# Tuning a minibinder against a glycine cleavage H protein

The target is probable glycine cleavage system H protein 2 from Sulfolobus acidocaldarius.

Target sequence: MVVEANCEIPENLYYYIDGKNTVWVKIEGSDIAVVGITDLAQTMAGKIVKIRIKKKGIKVERGRPVATLESGKWAGPVPAPVSGEVVDSNSEVEKSPVILNRDPYGQGWIAKIKISNQEEVKQLLTGQQAIQKLKEIITSEKLTCKRLQ

Starting minibinder: MKKYEFIEYKNFNGPKIGLGFGDDDPLEVLSENFPQFDYELDEDFPSLTIKKGDEYVEFAILENGYLTVIDSTDSLLAELTALFKKWFEEQN

Here is the predicted structure of the unmutated complex.
């Protein structure tokens, strides 16, 4: 776990980064992508009041929305980090969106995608490249992360 | 009092537009007044997508009924911004 300006960055994840929109990815087995938002993203969004997640069976394309978030100051997409089929959507997060602010890497997972294009996993950021990119966003945004209670 | 709302705003991903149709159905109003576009409603997400060939603008339909852009091609977003700026003024 790397910590920069109180922002937690797990070292054992992949990351999809589109501008300031940052998504973490954990690969389970060979072909399941577990998807969520980072500590940076939940901090920048503020208190999340609504999330809508593509349902099981829906196909998504990398870069297109897998979910929509609403907060008091922002509404926008969670991009799918890989193309595939949604095989699970976190109903607990839909019932209580503030889980995304409290535990973005644990209980705050959003969707599980069965990966249809394994080459897209190679395009995800990981290791020191991911850490450096996320630190650059923290610096440029003058971000100090915080978790809601 | 305005009948419909149109706003231009900027979020983390650049310039966007927002639309409000009060109690009226956005799909019915838009498709009747702009029949030159194709429309795709995802009732479960929910979202409304306006299409022109390969170009598109996808609006999330928020809980308060407001529409906000969540994905788009740049060209159609610019075209809709210009069209809606004029059309929404004419409705109010």
């Amino acid at each position: 776990m790397v910590v920069e300006a109180n922002c937690e960055i797990p070292e054992n994840l992949y990351y999809y980064i589109d501008g300031k929109n940052t998504v973490w990815v954990k690969i389970e087995g060979s072909d399941i992508a577990v998807v969520g938002i980072t500590d940076l993203a939940q901090t920048m969004a503020g208190k999340i009041v609504k999330i809508r997640i593509k349902k099981k069976g829906i196909k998504v394309e990398r870069g297109r929305p897998v979910a929509t978030l609403e907060s008091g100051k922002w509404a926008g997409p969670v991009p799918a980090p890989v193309s595939g089929e949604v095989v699970d959507s976190n109903s607990e997060v839909e019932k209580s969106p503030v889980i995304l602010n409290r535990d973005p890497y644990g209980q705050g997972w959003i969707a599980k995608i069965k990966i249809s294009n394994q080459e897209e996993v190679k395009q995800l950021l990981t290791g020191q490249q991911a850490i450096q990119k996320l630190k650059e966003i923290i610096t440029s945004e003058k971000l100090t992360c915080k978790r809601l209670q | 009092m305005k009948k419909y709302e149109f706003i231009e705003y900027k979020n983390f991903n650049g310039p966007k537009i927002g639309l409000g149709f009060g109690d009226d159905d956005p799909l019915e109003v838009l498709s009747e007044n702009f029949p030159q576009f194709d429309y795709e409603l995802d009732e479960d997400f929910p979202s409304l997508t306006i299409k022109k060939g390969d170009e598109y603008v996808e609006f999330a339909i928020l809980e308060n009924g407001y529409l906000t852009v969540i994905d788009s091609t740049d060209s159609l977003l610019a075209e809709l911004t210009a069209l809606f700026k004029k059309w929404f003024e004419e409705q109010n």

All structures and binding changes described here are computed predictions, not measurements.

## F12Y, F45Q and P46D

In the starting binder, our first reference, loop residue F12 touches target K20, M44 and W74. Binder F45, in another loop, lies against target R52, K54 and A67, while strand residue P46 meets target R52.

The variant underperforms in silico and is dropped. It cannot be placed reliably on the target, so contacts offer no explanation.

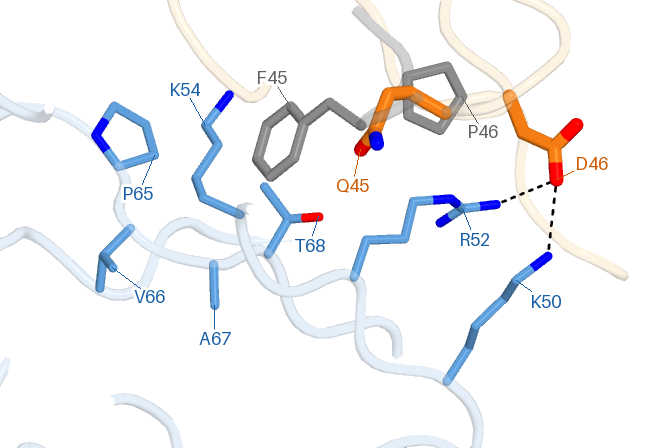
F45Q and P46D near target R52, K54 and A67, with old side chains gray, new ones orange and target residues blue. The close-ups each come from a single predicted structure, whose polar contacts are dashed; the description keeps to bonds found in a majority of the models.

## P46L, L62V and T68S

These mutations sit on three binder strands. P46 touches target R52, L62 rests on target E70 and A75, and T68 only grazes A75.

Together they are expected to enhance affinity greatly, and this variant becomes the reference. L46 and V62 keep the same partners, while S68 settles against target W74 and A75. Binder I7 and Y9 also reach W74, and binder I70 reaches A75. Smaller side chains at 62 and 68 may let the strands approach more closely, though no mutation is tested alone.

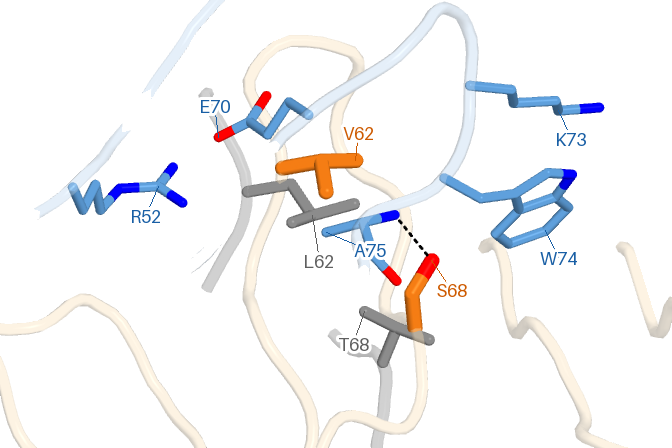
L62V and T68S beside target E70, W74 and A75.

## E5N, F45L and N64F

Binder E5, on the first strand, forms a salt bridge with target K73. F45 covers target R52, K54, P65 and A67, and loop residue N64 has no stable partner.

This combination is expected to reduce affinity and is set aside. Neither N5 nor F64 holds a contact, L45 trades target R52 for T68, and binder I7 and Y9 leave target W74. These losses may outweigh new polar contacts elsewhere.

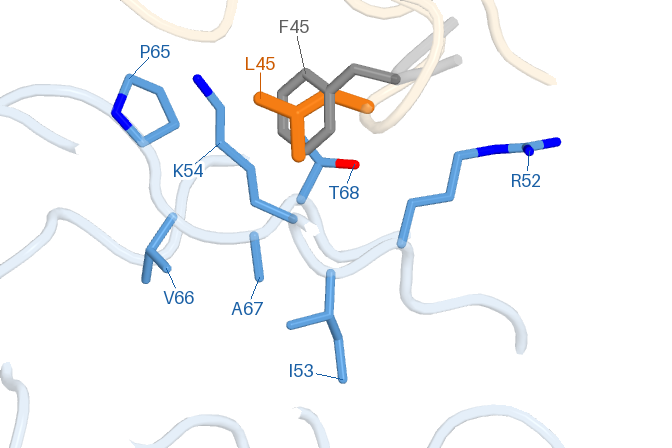
F45L among target R52, K54, P65 and T68.

## I7Y

On the binder's first strand, I7 leans against target W74.

Tyrosine leaves predicted affinity about level, so isoleucine stays. Y7 merely brushes target K73, but binder N11 and F12 pick up W74, which may compensate.

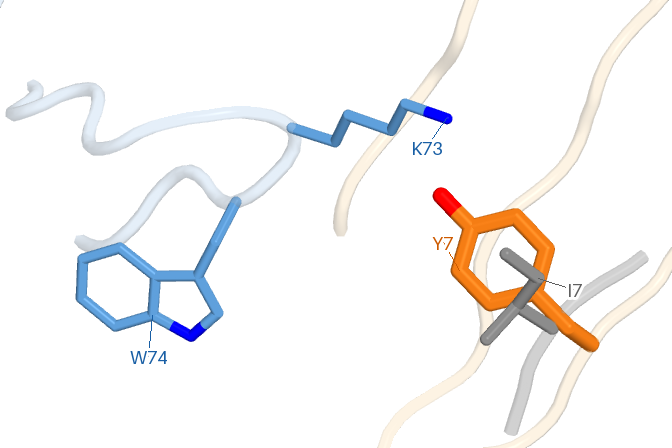
I7Y next to target K73 and W74.

## N64D and I70F

Binder N64 still lacks a steady contact, whereas I70, on the sixth strand, nestles against target P65, A75, G76 and P77.

The pair underperforms badly in silico and is discarded. No dependable binding geometry emerges. Phenylalanine may be too bulky for the site at 70, but the new charge at 64 could also contribute.

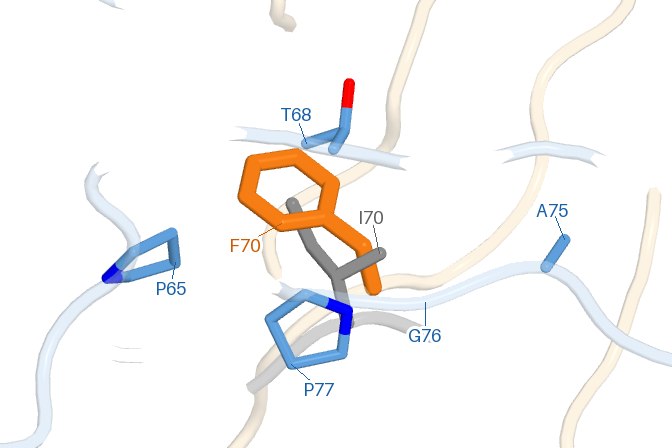
I70F with target P65, G76 and P77.

## N11F and F12Y

Of these binder loop neighbours, N11 makes no lasting contact and F12 touches target K20, N21 and M44.

The variant outperforms the reference in silico and replaces it. F11 now lies on target A45 and G76, while Y12 retains only M44. Small residues such as alanine and glycine leave room for a ring, so F11 plausibly adds buried surface, although its effect is not separated from that of Y12.

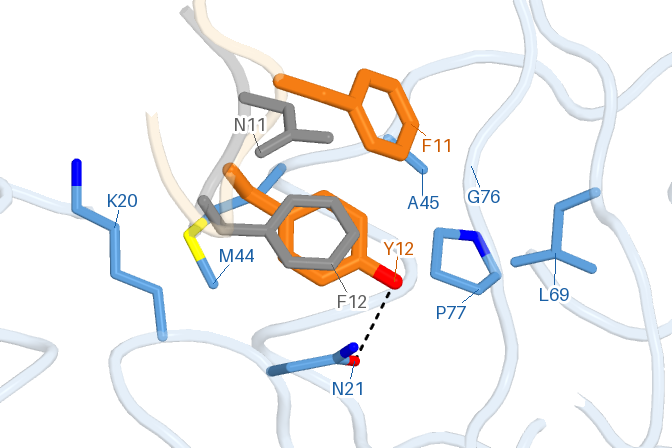
N11F and F12Y near target M44, A45 and G76.

## F45Y, V62K and I70Y

Binder F45 spans target R52, K54 and P65 through A67. V62 touches target E70, K73 and W74, and I70 covers target P65, G76 and P77.

A large reduction in affinity is expected, and the reference stands. The modelled complex is too uncertain to interpret. All three mutations add size and polarity at packed positions, which may be hard to accommodate.

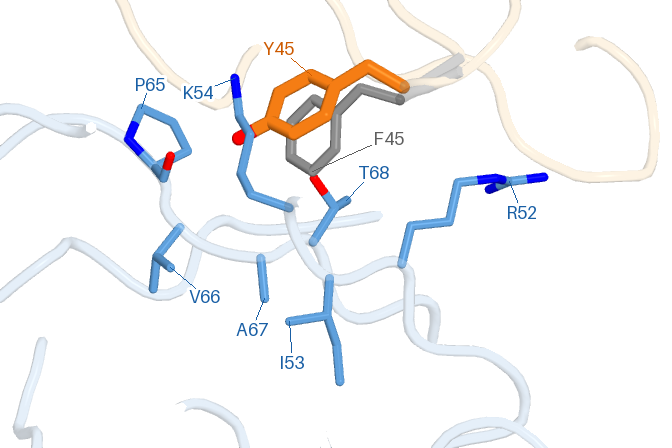
F45Y, overlaid on the earlier design's pose, near target R52, K54 and P65.

## Y12M, L46D and Y56R

Binder Y12 contacts target M44, L46 contacts target R52, and Y56, on the fifth strand, rests on and hydrogen-bonds to target R64.

In silico the result is roughly a tie, and the mutations are not kept. M12 spreads across target K20, N21, A41, M44 and A45, and D46 forms a salt bridge with R52. However, R56 puts positive charge beside R64, so gains and repulsion may cancel.

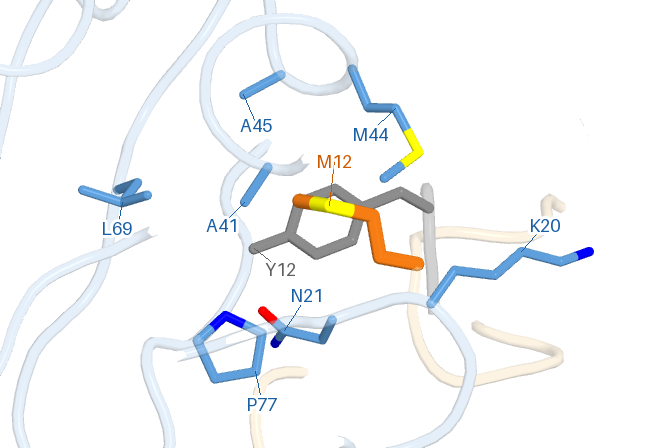
Y12M among target K20, N21, A41 and M44.

## F45M

This mutation replaces only the binder ring lying across target R52, K54, P65, V66 and A67.

It is expected to reduce affinity sharply, so phenylalanine remains. M45 touches target R52, I53 and K54 but abandons P65 through A67, and binder I70 also loses P65. A flexible hydrophobic chain apparently cannot bridge both stretches of the target as the flat ring does.

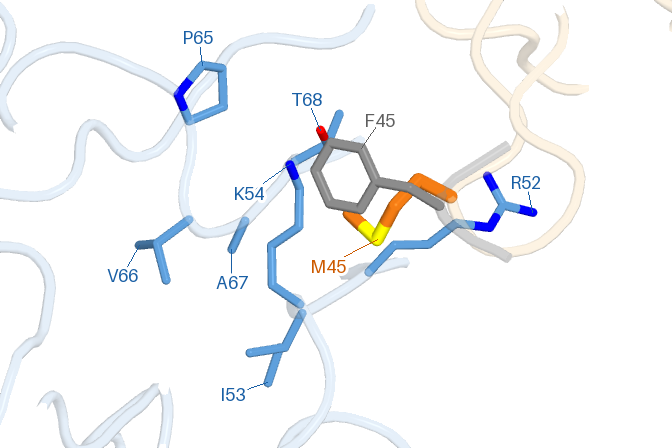
F45M beside target R52, I53, K54 and P65.

## I7D, G18A and L46P

Binder I7 sits against target W74, which G18 on the second strand scarcely reaches. L46 rests on target R52.

The variant underperforms by a wide margin in silico and is dropped. D7 and A18 both touch W74 and P46 keeps R52, so these contacts explain little, though binder E63 loses a backbone hydrogen bond to target E70. Charge against tryptophan, or proline's return to a strand, could be costly.

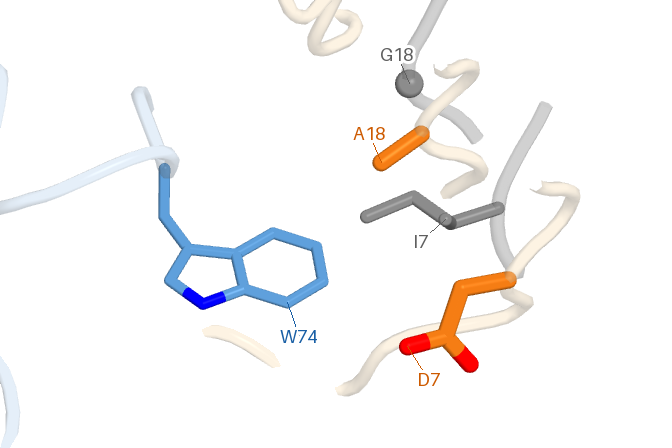
I7D and G18A around target W74.

## Y9F and I70V

Y9, on the binder's first strand, touches target W74, and I70 meets target P65, G76 and P77.

These small trims are expected to reduce affinity greatly, and neither is retained. F9 keeps W74, but V70 loses P65 and binder Y12 loses target M44. Valine may be too short, although the missing hydroxyl at 9 could matter too.

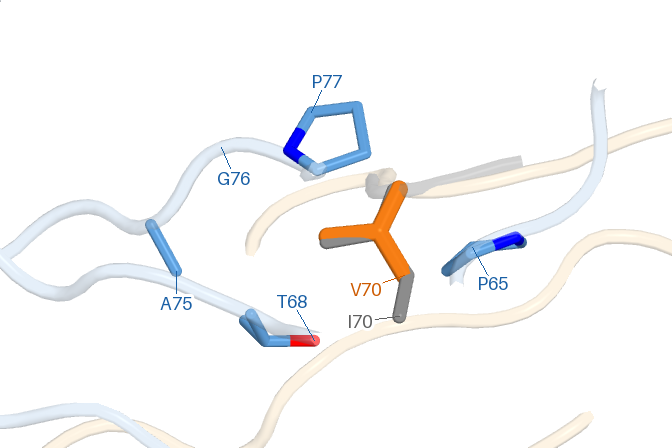
I70V near target P65, G76 and P77.

## L46I and V62E

Binder L46 lies on target R52, and V62 on target E70, K73 and W74.

With both mutations the design underperforms severely in silico, leaving the reference unchanged. Its placement on the target is unresolved. Repulsion between binder E62 and target E70 is a reasonable guess, but L46I cannot be cleared.

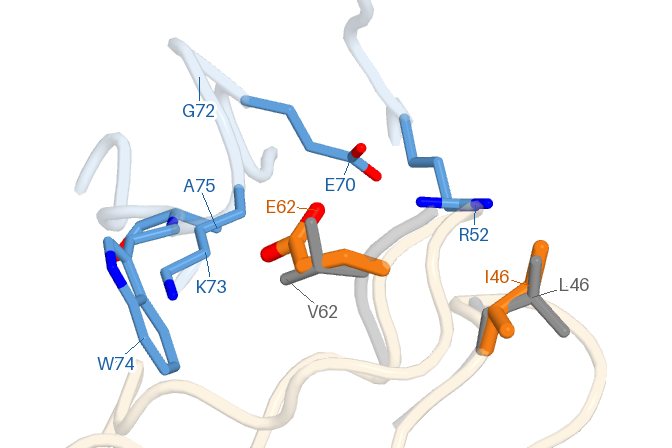
V62E and L46I, overlaid on the earlier design's pose, near target R52, E70 and W74.

## P15E

P15, on the binder's second strand, has no consistent contact with the target.

Glutamate here is expected to enhance affinity, giving a new reference. E15 makes no steady contact either, but binder F11 gains target W74, and Y12 gains target L69 and a hydrogen bond to the G76 backbone. Binder E5 loses its salt bridge with target K73. The benefit seems indirect: removing proline may let the preceding loop settle better.

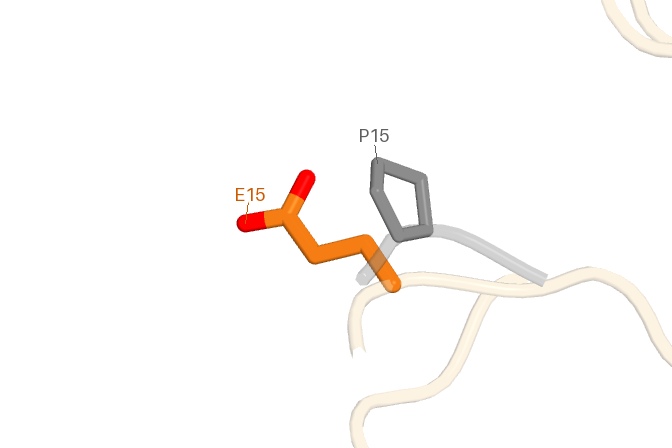
P15E, with no target residue close enough to be drawn.

## I7Y with F11, Y12 and E15 present

Binder I7 still touches target W74 in this background.

Predicted affinity is again essentially unchanged, and I7 stays. Y7 now contacts target K73 and W74 and hydrogen-bonds to K73. Meanwhile binder N64 and Y66 lose contacts with those same residues, suggesting an even exchange.

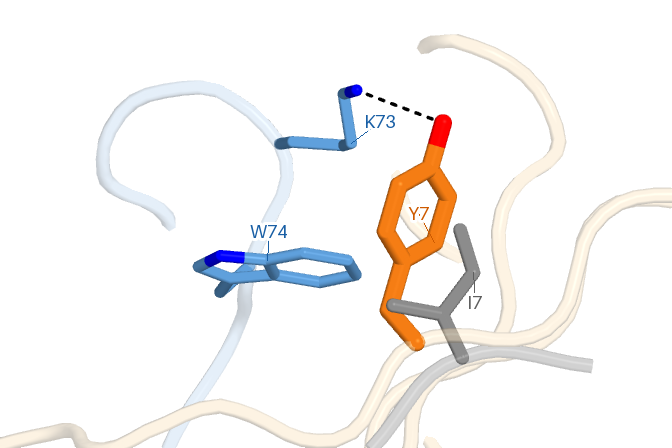
I7Y alongside target K73 and W74.

## E63Q, Y66D and V69I

Binder loop residue E63 makes a backbone hydrogen bond to target E70, despite their like charges. On the sixth strand, Y66 covers target K73 and W74, and V69 skims target A75.

The variant performs about like the reference in silico and is not adopted. Q63 keeps the hydrogen bond and touches target K50, D66 has no stable partner, and I69 stays peripheral. Relief of repulsion may offset the lost aromatic packing.

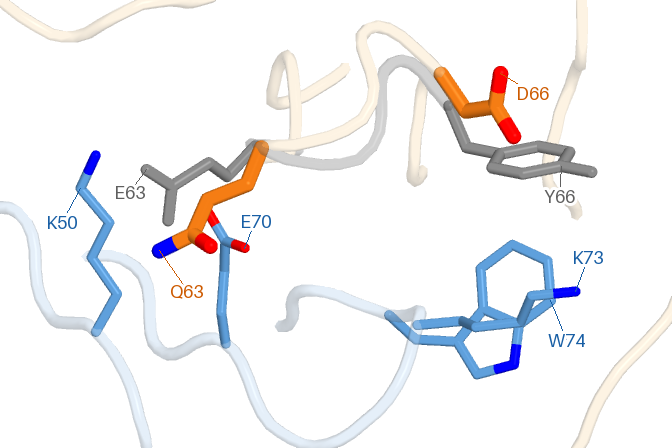
E63Q and Y66D near target K50, E70, K73 and W74.

## The resulting design and what the target favors

The best design carries N11F, F12Y, P15E, P46L, L62V and T68S. It far outperforms the start in silico, with a confidently predicted interface.

Final sequence: MKKYEFIEYKFYNGEKIGLGFGDDDPLEVLSENFPQFDYELDEDFLSLTIKKGDEYVEFAIVENGYLSVIDSTDSLLAELTALFKKWFEEQN

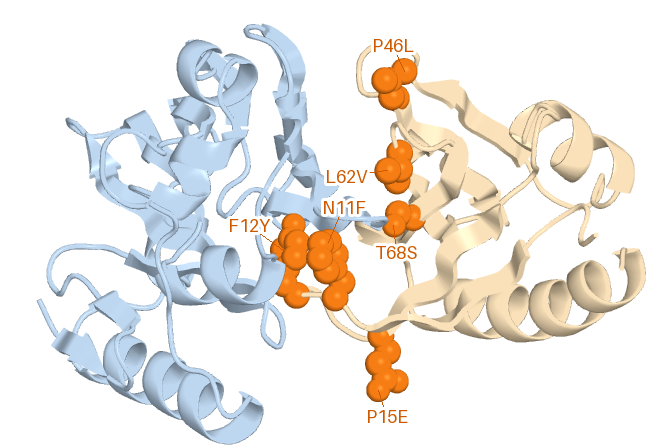
The final complex, with the target pale blue, the binder pale orange and side chains that differ from the start as orange spheres.

The predictions favor closely fitted hydrophobic side chains. The clearest case is phenylalanine at binder position 45, bridging target R52 and K54 to P65 through A67. Evidence from combined mutations supports isoleucine at 70 against target P65, G76 and P77, leucine at 46 against target R52, and compact residues at 62 and 68.

They also favor aromatic rings at binder positions 11 and 12, around target M44, A45 and G76, with glutamate rather than proline at 15. Binder I7, Y9 and Y66 supply nonpolar surface for target W74, while acidic E58 and D71 pair with target R64.

The modelled outcomes argue against replacing binder F45, resizing I70 or putting charge at 62. Even conservative swaps can carry a large predicted cost, and a new contact may bring nothing if it displaces another.